The starting design is an antibody Fv set against a bacterial C4-type zinc ribbon domain-containing protein.

Target: MKGKMNPQVTILLKLHKLEKNGNGVGKVKDFRSLEKHLDPTLLKRYQKLKERKGTAVAVLENGVCSGCQMVYPDSHEMLRYKNFIRTCEYCGRLLVVTERASKTSVA

Starting design: VH: EVQLQQSGPELVKPGASVKMSCKASGYTFTSGSMHWVKQKPGQGLEWIGYIVPANGNTKYNEKFKGKATLTSDKSSSTAYMELSSLTSEDSAVYYCARLDPDHYWGQGTLVTVSA VL: DIVMTQSPATLSVTPGDRVSLSCRASQSVQVNLHWYRQKSHESPRLLIKYASFLESGIPSRFSGSGSGSDFTLSINSVEPEDVGVYYCQNTFDTPYTFGSGTKLEIK

Co-folded model of the target and the binder:
């Protein structure tokens, strides 16, 4: 069995995928169906970020925040704490590190 | 190794300002943020705010807006905090710290406000 | 602001005792909670990060548990060197508040 993943992270990753595909009118139901499963404090942050920045969720890709493109030079340490919900200190987005999104070595 | 070296103790008069420094080494200074924490003698820890050296962005605890001003200098890898309009309530040890992903703390700067 | 409430305020123990320190957040902080020990005249020392991850160089008698709003730091056999004040800190959302601390004393 794979390690236990925080269900909130799973929801954020699905929302991230929807955000990458744009915010068309036909997707409003898809966003709302996922958003209803977020904890209240996460939902509030998610909605505020989405309104202000267009996207609310970022992943760490090759040591880079996918939301703002700022570099995390010590990203290899972040790989030790996968599936946690962080805040990108550069742009404020909800930042998630996963095995798939963070496969590239920085060492 | 990561080191955060803070400036020496300050004895200052009420109403004055003081500016202290935190020199970083052993990591990329523009990576992430530098945090500041207050501890009054015999009391707990209060988070003041952070600065992001890469772009100069700051975030303050509302309690310290107008009291603390955070700046940094990338060329010297140094973060600064200025405290204004000092009162006896500002007498404390002030720490700089790196909090995510690794946690490193400076040794603290003692500020004593004395008439 | 997320308020971090620690209990008890003071814990007086005998070496070898098993102890538990409580930290309660006023809102969910997910697992973005860290434990520090501060000895007299020293900077805080990280013990546990992300609720349950033991920091390198910290004795295995220390452990952390919890998620959301209720967290526990446990010491399974207290040693005289464990005297100090223990703080929890939220890093989920700003302000990154600390608890008021638990002072651990030896009888």
């Amino acid at each position: 069995m794979k390690g236990k993943m925080n269900p909130q992270v799973t929801i954020l990753l699905k929302l991230h995928k929807l955000e990458k595909n744009g915010n068309g009118v036909g997707k409003v139901k898809d966003f709302r169906s996922l958003e209803k499963h977020l904890d209240p404090t996460l939902l509030k942050r998610y909605q505020k970020l989405k309104e202000r920045k267009g996207t609310a969720v970022a992943v760490l890709e090759n040591g880079v925040c996918s939301g703002c493109q700022m570099v995390y030079p010590d990203s290899h340490e972040m790989l030790r704490y996968k599936n946690f919900i962080r805040t990108c200190e550069y742009c404020g987005r909800l930042l998630v590190v996963t095995e798939r999104a963070s496969k590239t070595s920085v060492a | 190794e990561v080191q955060l070296q803070q400036s020496g103790p300050e004895l200052v008069k009420p109403g004055a300002s003081v500016k202290m420094s935190c020199k970083a080494s052993g990591y990329t200074f523009t990576s992430g943020s530098m945090h500041w924490v207050k501890q009054k003698p015999g009391q707990g820890l209060e988070w003041i705010g952070y600065i992001v050296p890469a772009n100069g962005n700051t975030k303050y605890n509302e309690k310290f807006k107008g009291k603390a001003t955070l700046t940094s200098d990338k060329s010297s890898s140094t973060a600064y905090m200025e405290l204004s309009s000092l009162t006896s309530e500002d007498s404390a040890v002030y720490y700089c710290a790196r909090l995510d992903p690794d946690h490193y703390w400076g040794q603290g700067t003692l500020v004593t406000v004395s008439a | 602001d997320i308020v971090m409430t620690q209990s008890p305020a003071t814990l007086s123990v005998t070496p070898g005792d098993r102890v538990s320190l409580s930290c309660r957040a006023s809102q969910s902080v997910q697992v973005n909670l860290h434990w520090y020990r501060q000895k007299s005249h020293e900077s805080p020392r990280l013990l546990i990060k992300y609720a349950s991850f033991l920091e390198s160089g910290i004795p295995s008698r220390f452990s952390g548990s919890g998620s959301g709003s209720d967290f526990t730091l446990s010491i399974n056999s207290v040693e005289p060197e464990d005297v100090g004040v223990y703080y929890c800190q939220n890093t989920f959302d700003t302000p990154y508040t600390f608890g008021s601390g638990t002072k651990l004393e030896i009888k």

Binder residues are marked heavy-chain or light-chain and numbered sequentially along each chain, not by an antibody scheme; unmarked residues belong to the target. The heavy chain rests on the loops bearing P73, D74, E89 and Y90. The light chain covers Y81, F84 and I85 and reaches the helix carrying T41, L42 and R45. All structures and binding effects here come from computation, not experiment.

Heavy-chain S33 hydrogen-bonds to E89, and light-chain Q27 lies against T41. Could heavy-chain S33Y + light-chain Q27F boost predicted affinity?

No, it likely reduces binding sharply. No reliable pose emerges, so the cause is uncertain, though a tyrosine may not fit where serine meets E89. The starting design remains the running best.

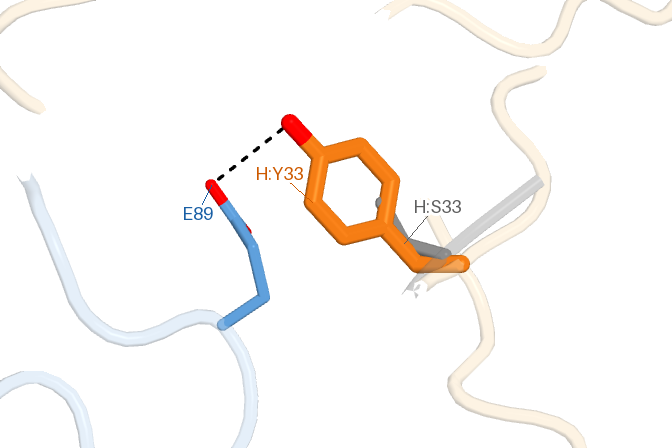
Heavy-chain S33Y beside E89, with the old side chain gray, the new one orange and the target's residues blue. Throughout, dashed lines are the polar contacts of just the one model drawn; a bond that most other predictions lack is treated as absent in the text.

Heavy-chain D100 grazes R86 and E89, while heavy-chain P101 rests on D74 and M78. Does heavy-chain D100S + P101S help or hurt in the model?

It helps, and both mutations are carried forward. Heavy-chain S100 settles against E89, heavy-chain S101 only brushes D74, and heavy-chain D102 no longer sits close to the like-charged E77. Removing an acid and a rigid proline plausibly lets this loop sit more comfortably on an acidic surface.

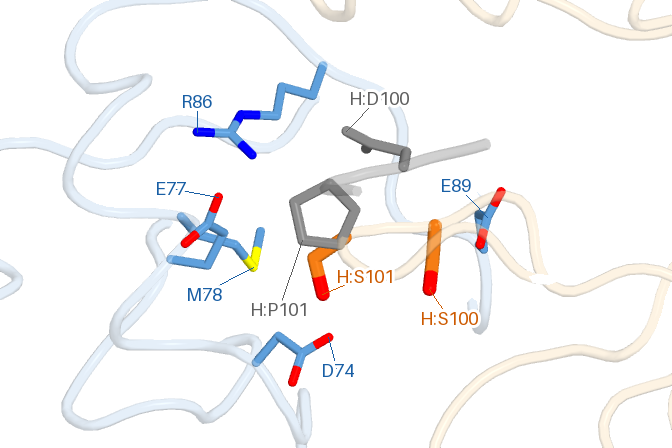
Heavy-chain D100S + P101S with D74, E77, M78, R86 and E89.

Heavy-chain V52 touches Y90, and heavy-chain N55 has no lasting contact. If we make heavy-chain V52R + N55F, do we lose predicted affinity?

No, we gain it, and this becomes the running best. The arginine forms salt bridges with D74 and E89 and lies against Y72 and Y90, while the phenylalanine covers M70, V71 and Y90. Charge pairing and added nonpolar contact could both contribute, apparently outweighing lost contacts from heavy-chain S31 and G32.

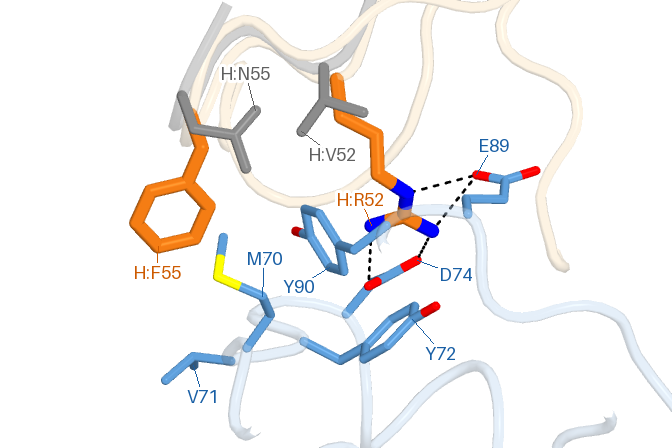
Heavy-chain V52R + N55F with M70, V71, Y72, D74, E89 and Y90, the old binder laid onto the new pose.

Heavy-chain R52 now bridges D74 and E89, and light-chain Q30 rests on I85. State whether heavy-chain R52V + light-chain Q30Y is favourable or unfavourable for predicted binding.

Unfavourable, so the running best stands. The tyrosine hydrogen-bonds to D39 and touches L42 and I85, but the valine retains only Y90. The lost salt bridges probably cost more than the tyrosine adds.

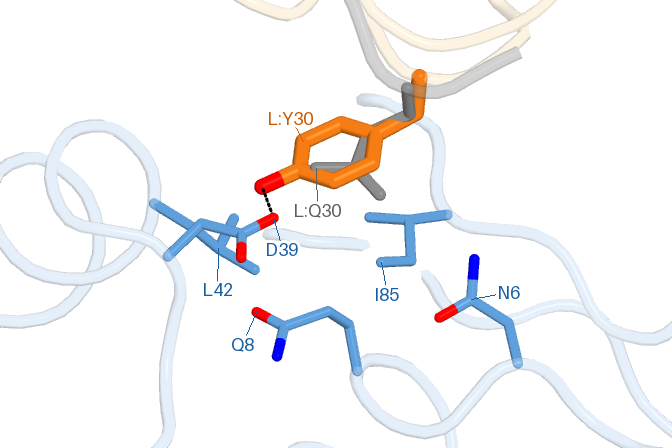
Light-chain Q30Y with N6, Q8, D39, L42 and I85.

In the running best, heavy-chain S100 hydrogen-bonds to E77, and heavy-chain D102 pairs with R80. Indicate whether heavy-chain S100Q + D102R raises, lowers or preserves modelled binding.

It lowers it greatly, and the pair is dropped. The glutamine lies against E89, the arginine finds no steady partner, and the pose shifts, bringing heavy-chain K59 near the target's own K48 and R52. Two lost polar contacts and this new repulsion may explain the fall.

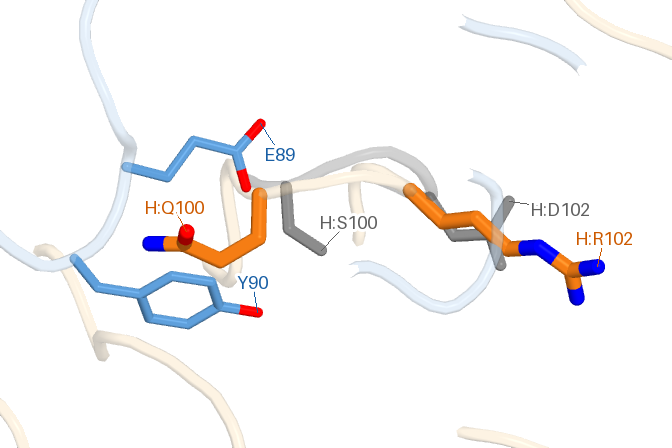
Heavy-chain S100Q + D102R with E89 and Y90, the old binder laid onto the new pose.

Heavy-chain S33 now just skims E89, while light-chain F92 lies on I85 and makes a backbone hydrogen bond to T87. Would heavy-chain S33A + light-chain F92I be expected to bind less well than the running best?

Yes, weaker binding is predicted, and neither is kept. The alanine still skims E89, but the isoleucine meets T41, L42 and R45 instead of I85 and T87. The pose moves, and heavy-chain Y50 loses E89. The aromatic ring may help hold the Fv in register, though the alanine could share the blame.

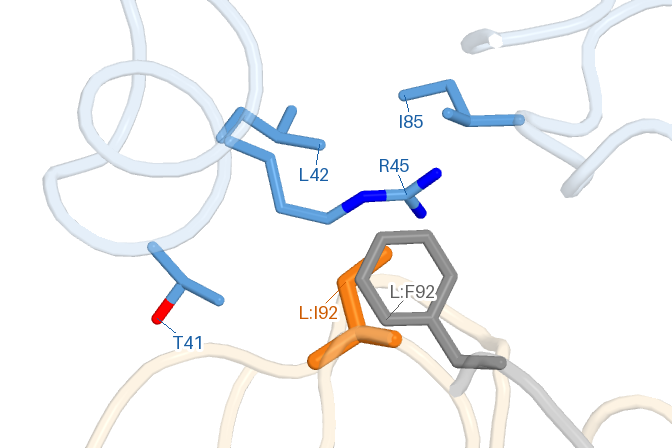
Light-chain F92I with T41, L42, R45 and I85.

Heavy-chain R52 holds its two acids and two tyrosines, and light-chain F92 holds I85 and T87. Could heavy-chain R52S + light-chain F92L boost predicted affinity?

No, it likely reduces binding, and the running best is unchanged. The leucine keeps I85 and T87 and adds L42 and R45, but the serine hardly reaches E89 or Y90, and the pose shifts. Losing the arginine's reach and charge seems the likelier cause.

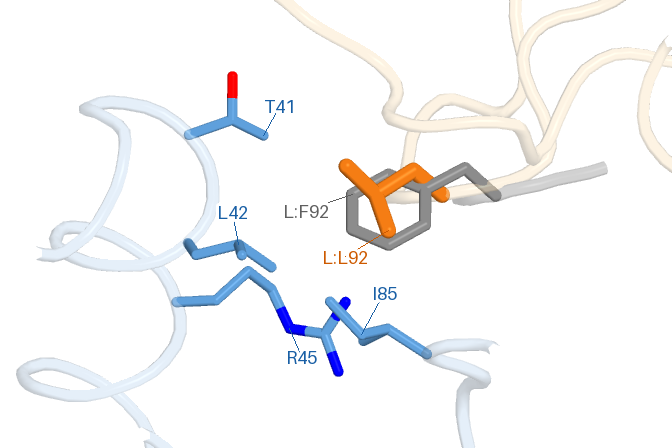
Light-chain F92L with T41, L42, R45 and I85.

Heavy-chain R52 pairs with D74 and E89, and heavy-chain D102 with R80. Does heavy-chain R52V + D102L help or hurt predicted binding?

It hurts, and both are set aside. The valine touches only Y90, the leucine has no stable contact, and the shifted pose again puts heavy-chain K59 near positive target residues. Nonpolar side chains cannot replace these salt bridges, which probably accounts for the loss.

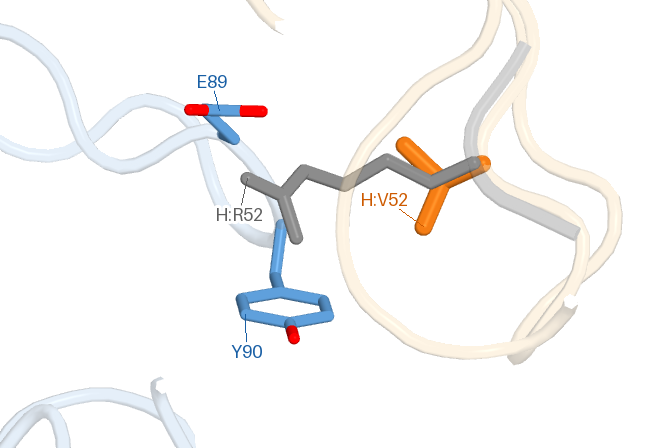
Heavy-chain R52V with E89 and Y90, the old binder laid onto the new pose.

Heavy-chain S101 hydrogen-bonds to E77 and R80 and touches Y81. Light-chain Y50 lies on Y81 and F84 and hydrogen-bonds to R86. If we make heavy-chain S101F + light-chain Y50W, do we lose modelled affinity?

Yes, it falls steeply, so neither stays. The phenylalanine touches only M78, and the tryptophan only R86. Both positions give up a hydroxyl and its hydrogen bonds, suggesting that extra ring surface is a poor exchange here.

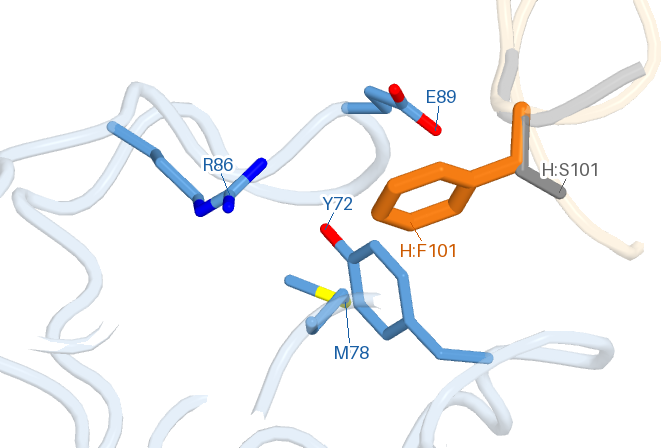
Heavy-chain S101F with Y72, M78, R86 and E89, the old binder laid onto the new pose.

Heavy-chain T30 brushes P73, while light-chain Y50 engages Y81, F84 and R86. State whether heavy-chain T30F + light-chain Y50N is favourable or unfavourable in the model.

Strongly unfavourable, and the pair is discarded. With no dependable pose, there are no new contacts to read. Asparagine, like tryptophan, may fail to supply tyrosine's combination of ring and hydroxyl, but the phenylalanine could also be responsible.

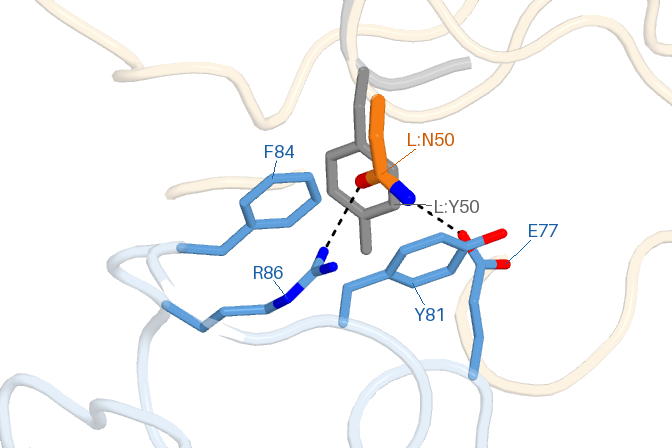
Light-chain Y50N with E77, Y81, F84 and R86.

Heavy-chain R52 sits among Y72, D74, E89 and Y90, and light-chain Q30 touches I85. Indicate whether heavy-chain R52Y + light-chain Q30G raises, lowers or preserves predicted binding.

It lowers it greatly, and the running best holds. The complex cannot be placed with confidence. Tyrosine lacks the positive charge, as valine and serine did, and glycine may loosen the light-chain loop; their effects cannot be separated.

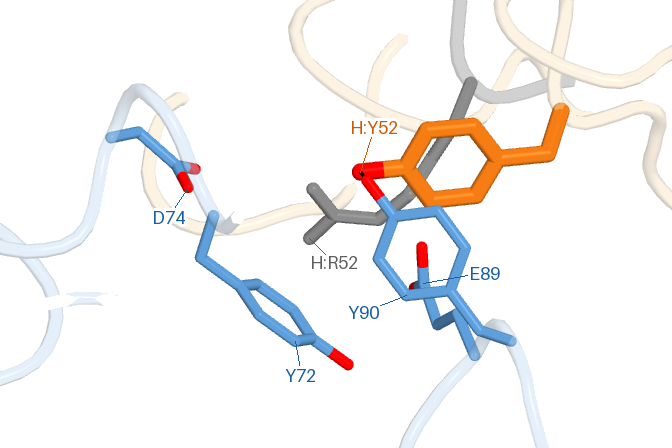
Heavy-chain R52Y with Y72, D74, E89 and Y90.

Heavy-chain Y50 and N57 both hydrogen-bond to the backbone of E89, and they lie against E89 and Y90 respectively. Would heavy-chain Y50W + N57F be expected to bind less well than the running best?

No, better binding is predicted, and both join the running best. The hydrogen bonds go, but the tryptophan still covers E89 and the phenylalanine Y90. Heavy-chain F55 gains P73, and the light chain adds contacts with R45 and R86. Broader packing over this loop may more than repay the lost bonds.

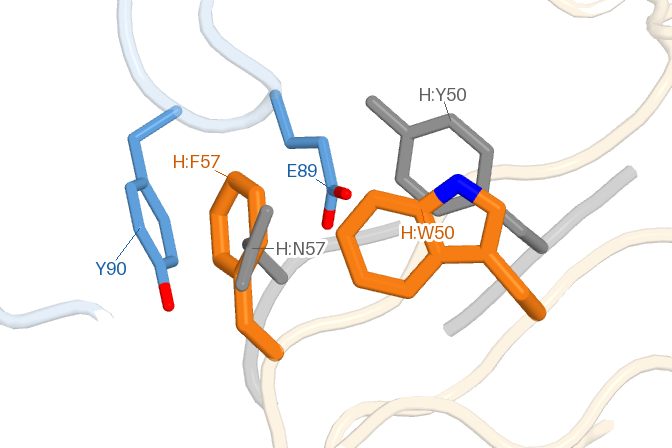
Heavy-chain Y50W + N57F with E89 and Y90.

Heavy-chain S100 now only grazes E77, and light-chain K49, a framework residue, rests on Y81. Could heavy-chain S100D + light-chain K49L boost predicted affinity?

No, it likely reduces binding sharply, and both are rejected. The leucine keeps Y81 and the aspartate meets S75, but heavy-chain R52 loses its salt bridge to D74, and heavy-chain S31 its backbone bond to the same residue. Adding an acid while removing a base probably suits this acidic surface poorly.

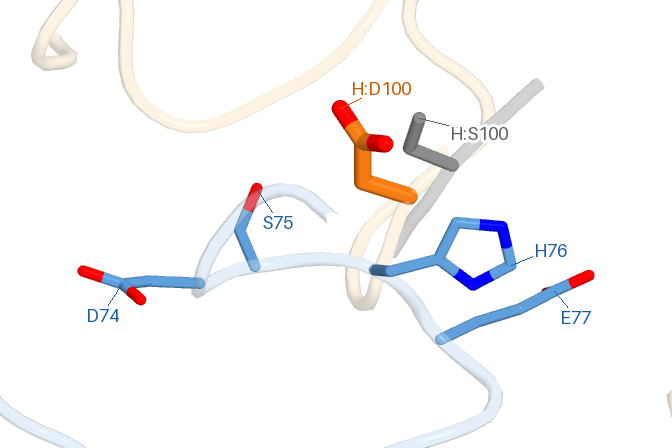
Heavy-chain S100D with D74, S75, H76 and E77.

Heavy-chain S100 skims E77, while heavy-chain S101 lies against it and makes a backbone hydrogen bond to it. Does heavy-chain S100T + S101I help or hurt modelled binding?

It hurts, so the serines stay. The threonine scarcely touches R86 and E89, and the isoleucine rests on E77 and M78 without the hydrogen bond. Heavy-chain S31 also loses its bond to D74. Branched side chains may keep this loop from seating as it does with serine.

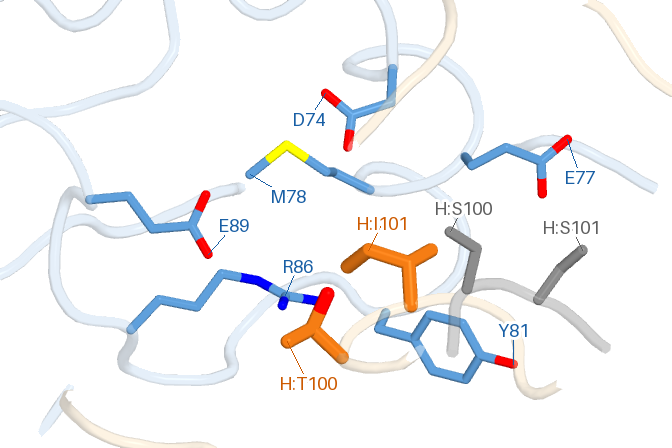
Heavy-chain S100T + S101I with D74, E77, M78, Y81, R86 and E89, the old binder laid onto the new pose.

Heavy-chain F57 covers Y90. Light-chain F92 lies against R45, I85 and R86, with a backbone hydrogen bond to T87. If we make heavy-chain F57P + light-chain F92S, do we lose predicted affinity?

Yes, it drops heavily, and neither is adopted. No trustworthy pose remains. Removing a packing ring from each chain is a plausible cause, and proline may also distort the backbone.

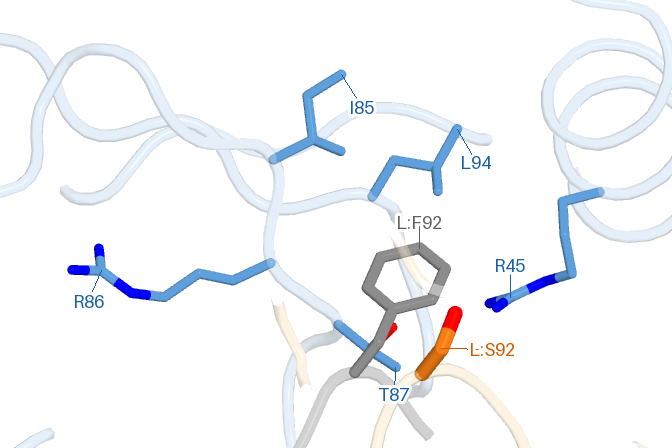
Light-chain F92S with R45, I85, R86, T87 and L94.

The best design overall comes from round 12 and carries heavy-chain Y50W + V52R + N55F + N57F + D100S + P101S, with the light chain unchanged. It is predicted to bind far better than the start, through a confidently modelled interface.

Final design: VH: EVQLQQSGPELVKPGASVKMSCKASGYTFTSGSMHWVKQKPGQGLEWIGWIRPAFGFTKYNEKFKGKATLTSDKSSSTAYMELSSLTSEDSAVYYCARLSSDHYWGQGTLVTVSA VL: DIVMTQSPATLSVTPGDRVSLSCRASQSVQVNLHWYRQKSHESPRLLIKYASFLESGIPSRFSGSGSGSDFTLSINSVEPEDVGVYYCQNTFDTPYTFGSGTKLEIK

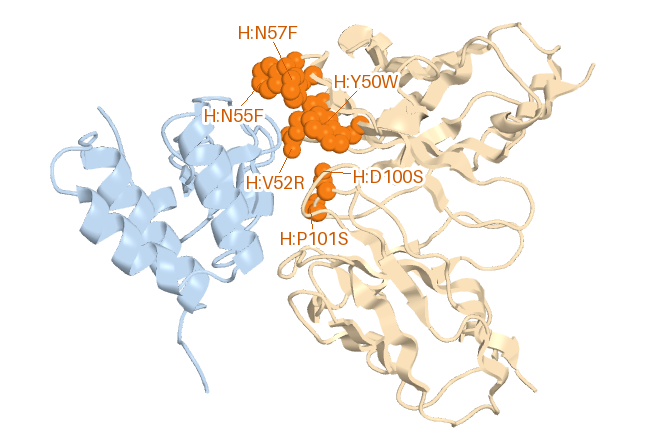
The whole final complex, with the target pale blue, the binder pale orange and the side chains that differ from the start as orange spheres.

Since the mutations came in pairs, each position's role is an inference. The predictions favour arginine at heavy-chain 52, pairing with D74 and E89 while lying against Y72 and Y90. Around it they favour aromatic rings at heavy-chain 50, 55 and 57, covering E89, P73 and Y90. Near E77 they favour small serines at heavy-chain 100 and 101. On the light chain, they favour keeping Y50 against Y81, F84 and R86, and F92 against R45, I85 and R86.

The predictions argue against uncharged replacements for heavy-chain R52, an acid at heavy-chain 100, and larger side chains at heavy-chain 33, 100 or 101. Pairs that replaced heavy-chain D102 or light-chain Q30, K49, Y50 or F92 also fared worse in the model, so those residues are best left in place.